User: The target is an AlpA family transcriptional regulator from Achromobacter.

Target sequence: MLEPDMPPSYPPRLIAIEDVRRILGLKNSAIHAKVASGELPAPIKFGESRRAAARWIESEIACYVMAKAAARRVFNAAPSDETA

Starting binder: SKKEKERILKLLKNALKSAEKFKKTGSKEDFKNARKDAEEIKENAADVVEVFKKKGINAIALITRVFQFLENPGSPTSLDEMIEFLKKYIKKLQ

Predicted starting complex, target first:
């Protein structure tokens, strides 16, 4: 059974590597390395060749950014539970 | 700390169990349980990453898949990827 108050589904927006570079501030080689390691969600390929167009689902890239933000260590004063 | 590692391991195992049950049943109640457990991981994302970082492991990939499930829970791909990554990272922590 689907959740009755879920929003209507939309076609996902696809973005090219140029957009991924802009969003993440990374070079192509870093993006490809992160895909190969599984850190970054893999693109959809439109063809079987190495030169086939690759497109990312924009919301998946956003989730990667949100994960980095959620995991970011915010600088705080150390807790005082450590005593001599 | 060992106590923090055990807490994080419990969070991941709870989410795996509820996500697998939801995958099997597709029920509304099992979905709500899987969402609740995934949100618990999200709320503890910094602690999760820190525990893995102490073992030399980058857990951003796991947190990304948790967010993917939470943002697009109707996608079979998002659920399957979260399950895959939960299994992988639980194994790395044990």
């Amino acid at each position: 059974m689907l959740e009755p108050d879920m929003p209507p589904s939309y076609p996902p927006r696809l973005i090219a590597i140029e957009d991924v570079r802009r969003i993440l501030g990374l070079k192509n080689s870093a993006i490809h390395a992160k895909v190969a390691s599984g850190e970054l969600p893999a693109p959809i390929k439109f063809g079987e060749s190495r030169r086939a167009a690759a497109r990312w689902i924009e919301s998946e890239i956003a989730c990667y950014v949100m994960a980095k933000a959620a995991a970011r260590r915010v600088f705080n004063a150390a807790p005082s539970d450590e005593t001599a | 700390s060992k106590k923090e590692k055990e807490r994080i391991l419990k969070l991941l195992k709870n989410a795996l169990k509820s996500a697998e049950k939801f995958k099997k049943t597709g029920s509304k109640e099992d979905f709500k349980n899987a969402r609740k457990d995934a949100e618990e991981i999200k709320e503890n994302a910094a602690d999760v990453v820190e525990v893995f970082k102490k073992k030399g492991i980058n857990a951003i990939a796991l947190i990304t898949r948790v967010f993917q499930f939470l943002e697009n829970p109707g996608s079979p791909t998002s659920l399957d990827e979260m399950i895959e990554f939960l299994k992988k990272y639980i194994k790395k922590l044990q």

Reply: All structures and outcomes here come from computation, not from experiment.

User: With the starting binder as the template, what is the verdict on V49H+R65E+Q68W?

Reply: Predicted to be detrimental. H49 keeps valine's contact with target A71. W68 extends beyond target E60 and C63 to target I57 and S59, and the pose shifts, with binder A46 gaining a backbone hydrogen bond to target A70. However, where R65 only grazes target P41, E65 puts a negative charge near target E60. That repulsion may outweigh the added contacts.

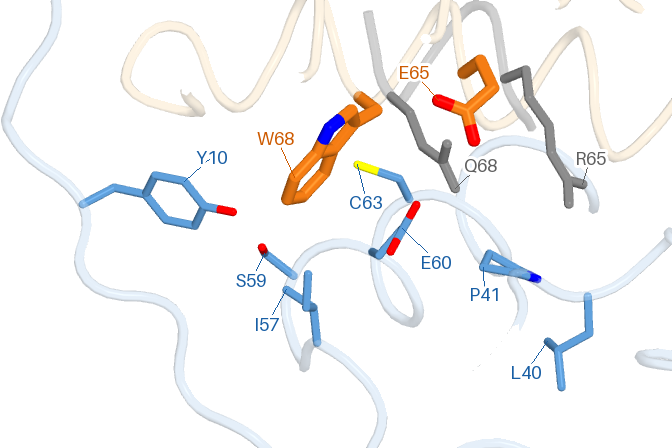
Q68W and R65E near target P41, I57, S59, E60 and C63, with old side chains gray, new ones orange and target residues blue. The close-ups each come from a single predicted structure, whose polar contacts are dashed; the text counts only contacts that most of the models share.

User: Is it correct to say that I60F+A61V+R65K outperforms the template?

Reply: No, it is predicted to underperform badly, with no reliable bound arrangement. In the template, I60 on the third helix rests against target E39, Y64 and K68, while A61 and R65 make only glancing contacts. A rigid aromatic ring may fit poorly in isoleucine's place, but these replacements cannot be separated.

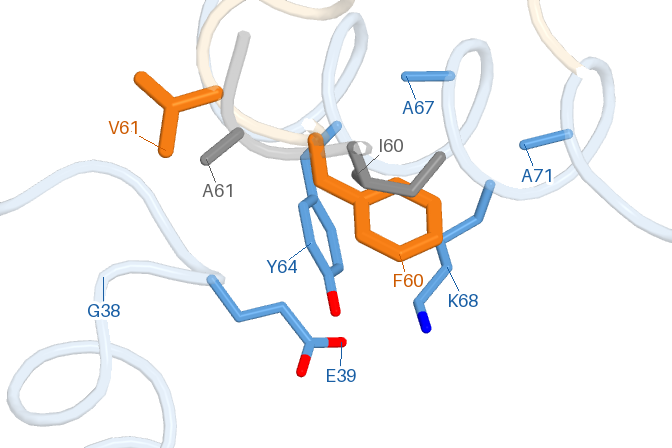
I60F and A61V beside target G38, E39, Y64, A67 and K68.

User: Is I60L+A61Q+I63M expected to enhance or reduce affinity?

Reply: It is expected to reduce it sharply. L60 keeps isoleucine's partners and adds target A67, Q61 hydrogen-bonds to the backbone of target G38, and binder F22 picks up target M6. The visible loss is that M63 only skims target A67, where I63 sits snugly. Isoleucine's compact shape may matter, though the contacts hardly explain so large a drop.

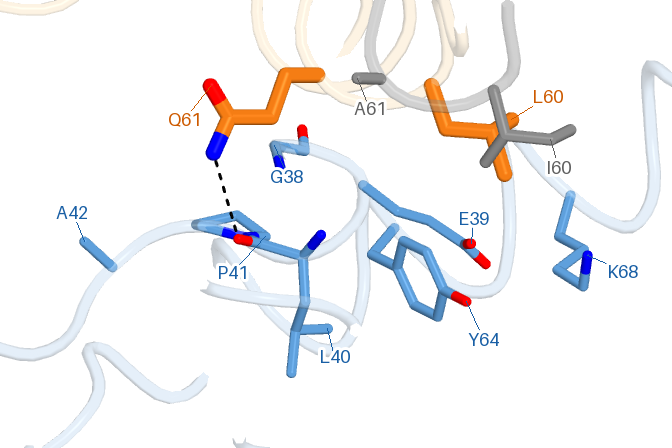
I60L and A61Q with target G38, E39, Y64 and K68.

User: Claim: K32I+A61F+F67I and the template bind about equally. True or false?

Reply: False; the variant is predicted to bind far worse. Position 32 stays clear of the target. F67 spans target C63, M66, A67 and A70, whereas I67 misses A70. F61 presses against target E39, L40 and P41, and binder T64 loses target Y64. The added bulk at 61, or branching at 67, may disturb how the third helix sits.

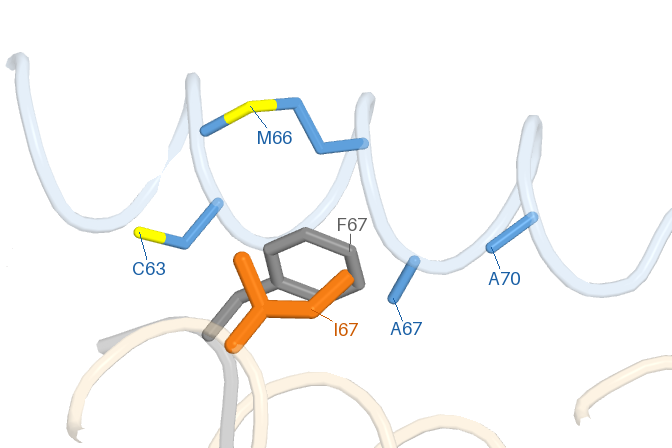
F67I facing target C63, M66, A67 and A70.

User: Verdict on K23R+N72D+F85K?

Reply: Predicted to be beneficial, so this variant becomes the template. Positions 23 and 85 have no lasting target contact before or after, and D72, in the loop after the third helix, just reaches target S9. The clearer gain involves unchanged residues: binder R65 now forms a salt bridge with target E60, and binder Q68 hydrogen-bonds to it. The benefit may be indirect, and no single replacement can take the credit.

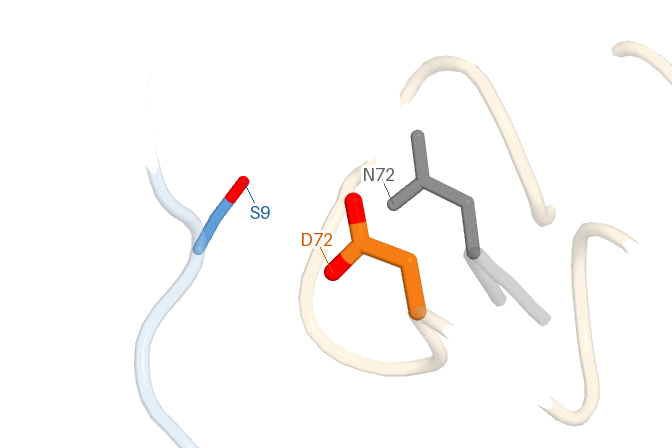
N72D next to target S9.

User: Does A46I+N58K+T64I outperform the new template?

Reply: No, it is predicted to do much worse, and no dependable complex emerges. In the template, A46 lies against target A71, N58 hydrogen-bonds to target E39, and T64 contacts target C63 and Y64. Larger side chains at 46 and 64 could hold the helices apart, and lysine may not reproduce asparagine's bond despite its complementary charge.

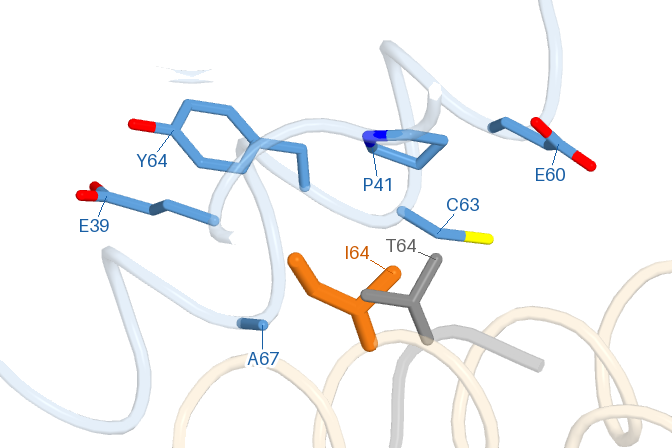
T64I among target E39, P41, C63, Y64 and A67.

User: Should F22H+E50I+D72E raise or lower affinity?

Reply: Neither, by prediction, so the template stays. Position 22 has no steady partner in either design, and I50 gives up only a faint contact with target R73. The longer E72 trades a brush with target S9 for a hydrogen bond to target S59, without net gain.

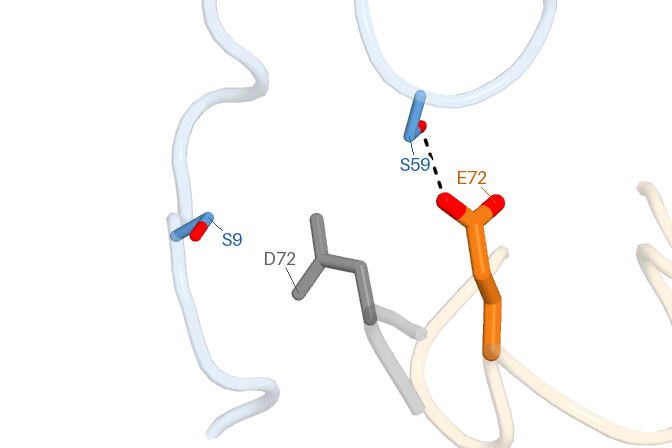
D72E with target S9 and S59.

User: Claim: I41V+F67M+D80A binds about as well as the template. True or false?

Reply: True in the predictions, and the template is kept. Positions 41 and 80 stay off the interface. M67 covers target C63, M66 and A67 but not A70, and binder Q68 loses its hydrogen bond to target E60. Flexible, hydrophobic methionine seems an adequate substitute, so losing A70 alone probably does not explain the earlier F67I variant.

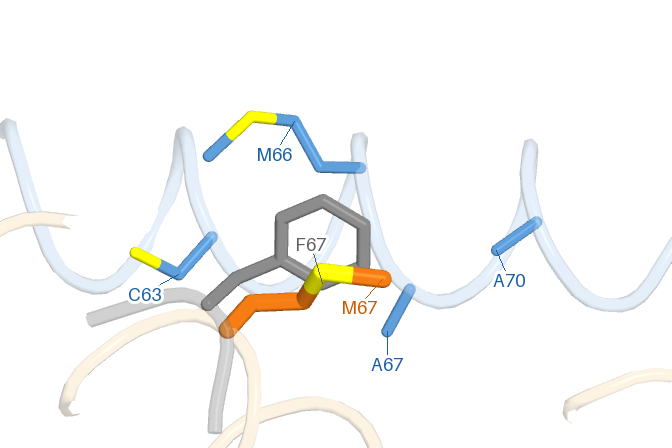
F67M against target C63, M66, A67 and A70.

User: What is the verdict on A61G+F67H+D72K?

Reply: Strongly detrimental, as computed. G61, like alanine, only grazes target G38 and E39, and K72 brushes target S59 instead of S9. Binder Q68 again loses its hydrogen bond, and binder E81 approaches the like-charged target E60. H67 touches the same residues as methionine, so its polarity may suit this nonpolar patch poorly. Glycine could also loosen the helix.

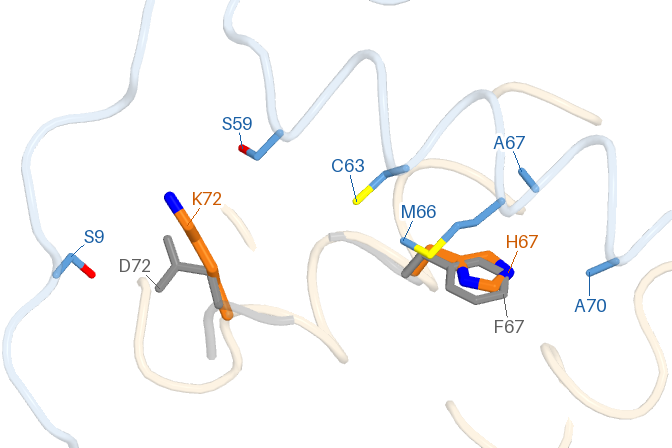
F67H and D72K with target S9, S59, C63, M66, A67 and A70.

User: Is it correct that K28F+A45H+A46G beats the template?

Reply: No, it is predicted to fall far short, with no trustworthy placement on the target. The template's A45 and A46, on the second helix, meet target A70 and A71, while K28 lightly touches target E3 and D5. Histidine may crowd the alanine contact, glycine removes a methyl group, and phenylalanine gives up a positive charge near acidic residues. Any of these could contribute.

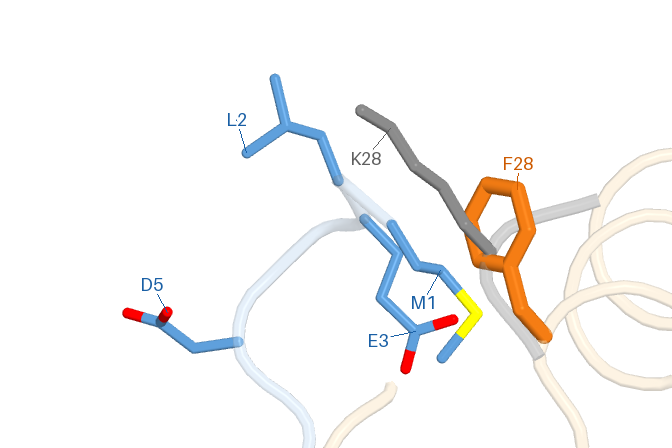
K28F near target M1, L2, E3 and D5.

User: Is K55R+Q68P+K85F expected to be affinity-enhancing or affinity-reducing?

Reply: Expected to be reducing. Positions 55 and 85 remain out of contact. P68 touches target C63 but loses glutamine's hold on target E60. Binder T64 also loses target C63, and binder R65 its salt bridge. Proline may distort the helix, although this variant also undoes F85K, one of the replacements that accompanied that bridge's appearance.

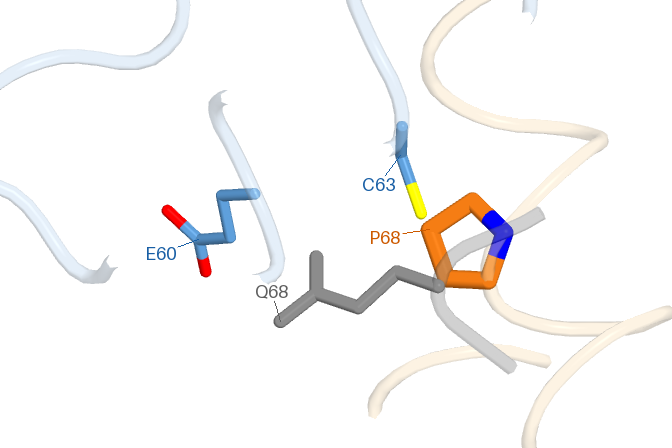
Q68P beside target E60 and C63.

User: Claim: K2R+Q68T+E71L and the template bind about equally. True or false?

Reply: False; the variant is predicted to bind better and becomes the template. Position 2 does not engage the target. T68 gives up glutamine's hydrogen bond but fits against both target E60 and C63, and L71 contacts target C63 where E71 lay on target M66. Less polar surface around the cysteine, and one less negative charge near an acidic patch, plausibly help together.

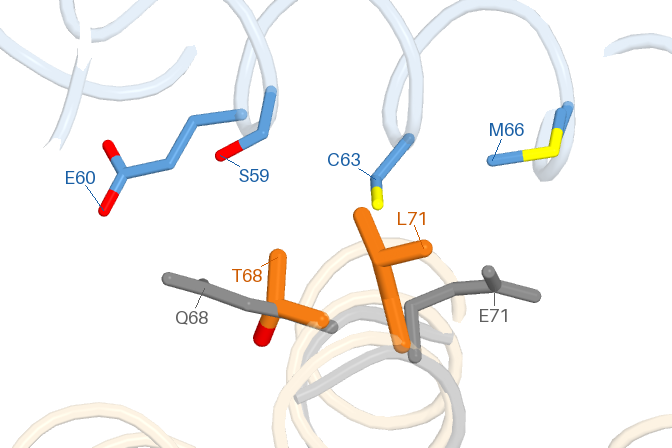
Q68T and E71L with target S59, E60, C63 and M66.

User: Verdict on K28Y+E50S+R65K?

Reply: Predicted to be detrimental. The template's K28 forms a salt bridge with target D5, whereas Y28 merely brushes target L2. K65 keeps its charge but only grazes target E60, losing arginine's bridge, and S50 drops a faint contact with target R73. The pose shifts, binder D47 loses its bridge to target R73, and binder E81 nears target E60. The lost charge pairs are the likeliest cause.

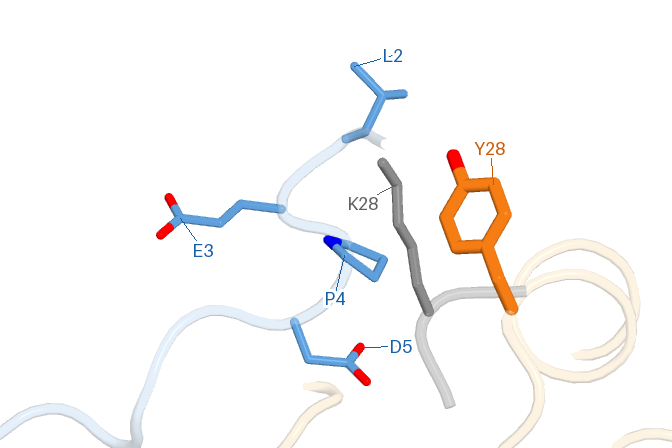
K28Y near target L2, E3, P4 and D5.

User: Does K5R+K42R+S75N outperform the template?

Reply: No, predicted performance is on par, and the template stands. Position 5 is off the interface, R42 loses lysine's marginal contact with target A70, and N75 skims target S9 as serine does. These conservative, peripheral changes seem to matter little.

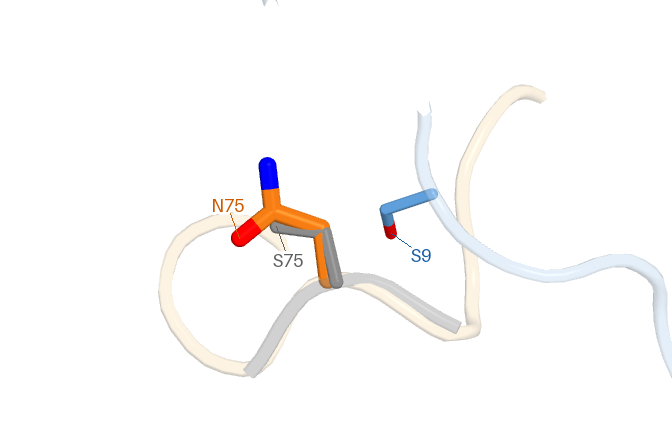
S75N alongside target S9.

User: Would A46S+I63R+L71M enhance or reduce affinity?

Reply: A large reduction is expected, and the binder finds no convincing position. In the template, A46 contacts target A71 and R73, I63 contacts target A67, and L71 contacts target C63. Burying arginine's charge against an alanine is a plausible cause, though the polar serine or the methionine may contribute.

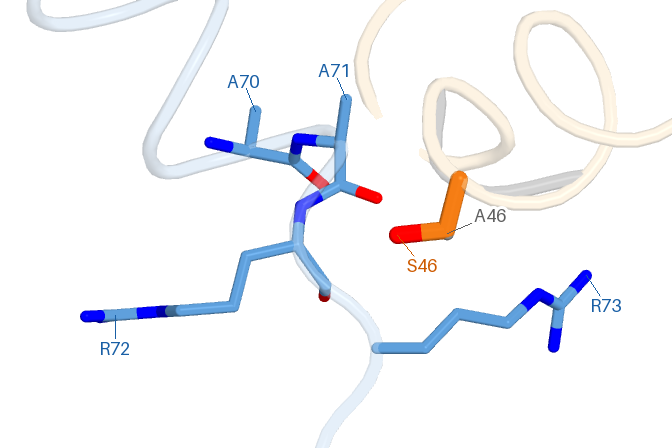
A46S with target A70, A71, R72 and R73, the variant laid onto the template's pose.

User: Claim: I57V+F67M+T68V matches the template. True or false?

Reply: True; predicted binding is about equal, so nothing is carried forward. Binder position 57 has no steady contact, M67 again gives up only target A70, and V68 keeps threonine's contacts with target E60 and C63. Threonine's hydroxyl therefore looks dispensable. Binder E81 nears target E60 here too, so that approach need not be costly.

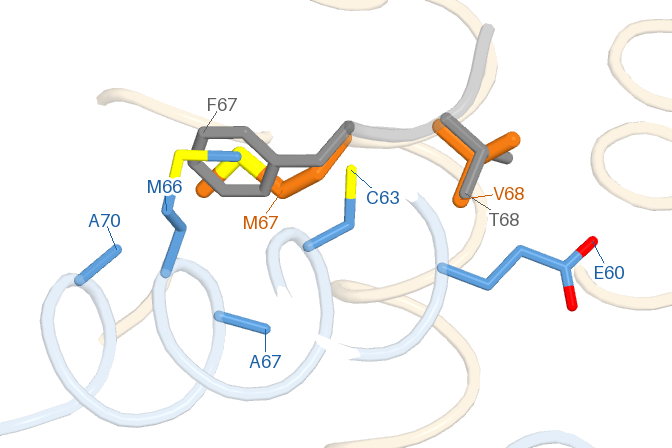
F67M and T68V facing target E60, C63, M66, A67 and A70.

User: What is the verdict on T68I+D72E+T77E?

Reply: Neutral in the predictions, leaving the template unchanged. I68 retains target E60 and C63, suggesting room for a slightly larger branched side chain. D72 hydrogen-bonds to target S9 in this template, and E72 swaps that for a bond to target S59, apparently an even exchange. Position 77 stays out of contact.

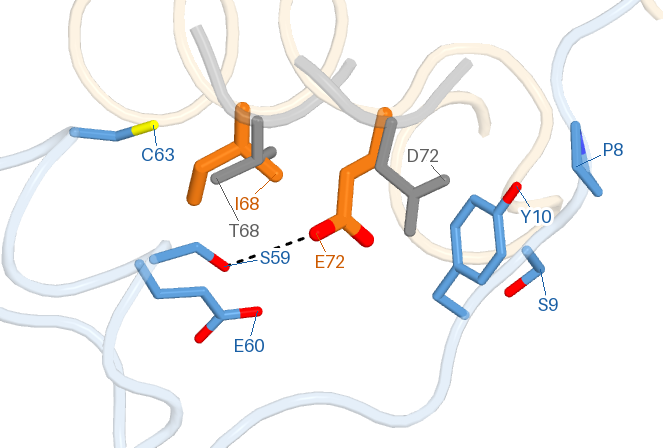
T68I and D72E with target S9, S59, E60 and C63.

User: Is it correct to say that E50D+I60A+T64F outperforms the template?

Reply: No, it is predicted to be far weaker, with no credible binding mode. The template's E50 hardly reaches target R73, but I60 lies against target E39, Y64, A67 and K68, and T64 nestles among target P41, C63 and Y64. Alanine probably leaves a gap, while phenylalanine may overfill threonine's space.

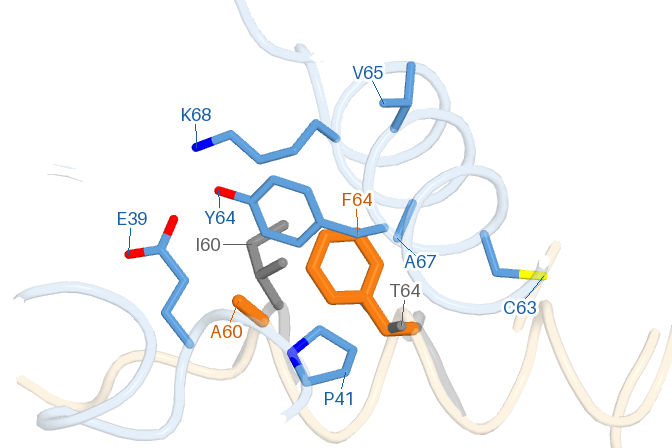
T64F and I60A among target E39, P41, C63, Y64, A67 and K68, the variant laid onto the template's pose.

User: Which design is best overall, and what does this target want from a binder?

Reply: The best carries K2R+K23R+Q68T+E71L+N72D+F85K. It has a confidently modelled interface and is predicted to bind far better than the starting binder.

Its sequence: SRKEKERILKLLKNALKSAEKFRKTGSKEDFKNARKDAEEIKENAADVVEVFKKKGINAIALITRVFTFLLDPGSPTSLDEMIEKLKKYIKKLQ

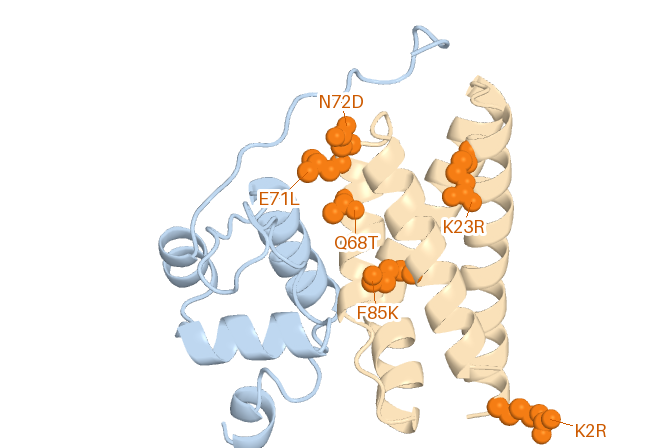
The whole final complex, with the target pale blue, the binder pale orange and side chains that differ from the start as orange spheres.

The predictions favor a close, largely nonpolar fit to the target helix that holds C63, Y64, M66, A67, A70 and A71. On the binder's third helix, that means isoleucine at 60 and 63, small residues at 61 and 64, phenylalanine or methionine at 67, threonine, valine or isoleucine at 68, and leucine at 71. On its second helix, it means alanine at 45 and 46, with valine at 49.

Around this core, the favored design pairs binder R65 with target E60, binder K28 with target D5 and binder D47 with target R73. Binder N58 hydrogen-bonds to target E39, and aspartate or glutamate at binder 72 reaches a target serine. Binder F22, F31 and P73 cover target M6 and P7.

On the binder, the predictions argue against bulk at 45, 46, 61 or 64, reshaping I60 or I63, histidine or isoleucine at 67, proline or tryptophan at 68, and replacing K28 or R65. Because every variant combines replacements, these preferences are inferences and not isolated effects.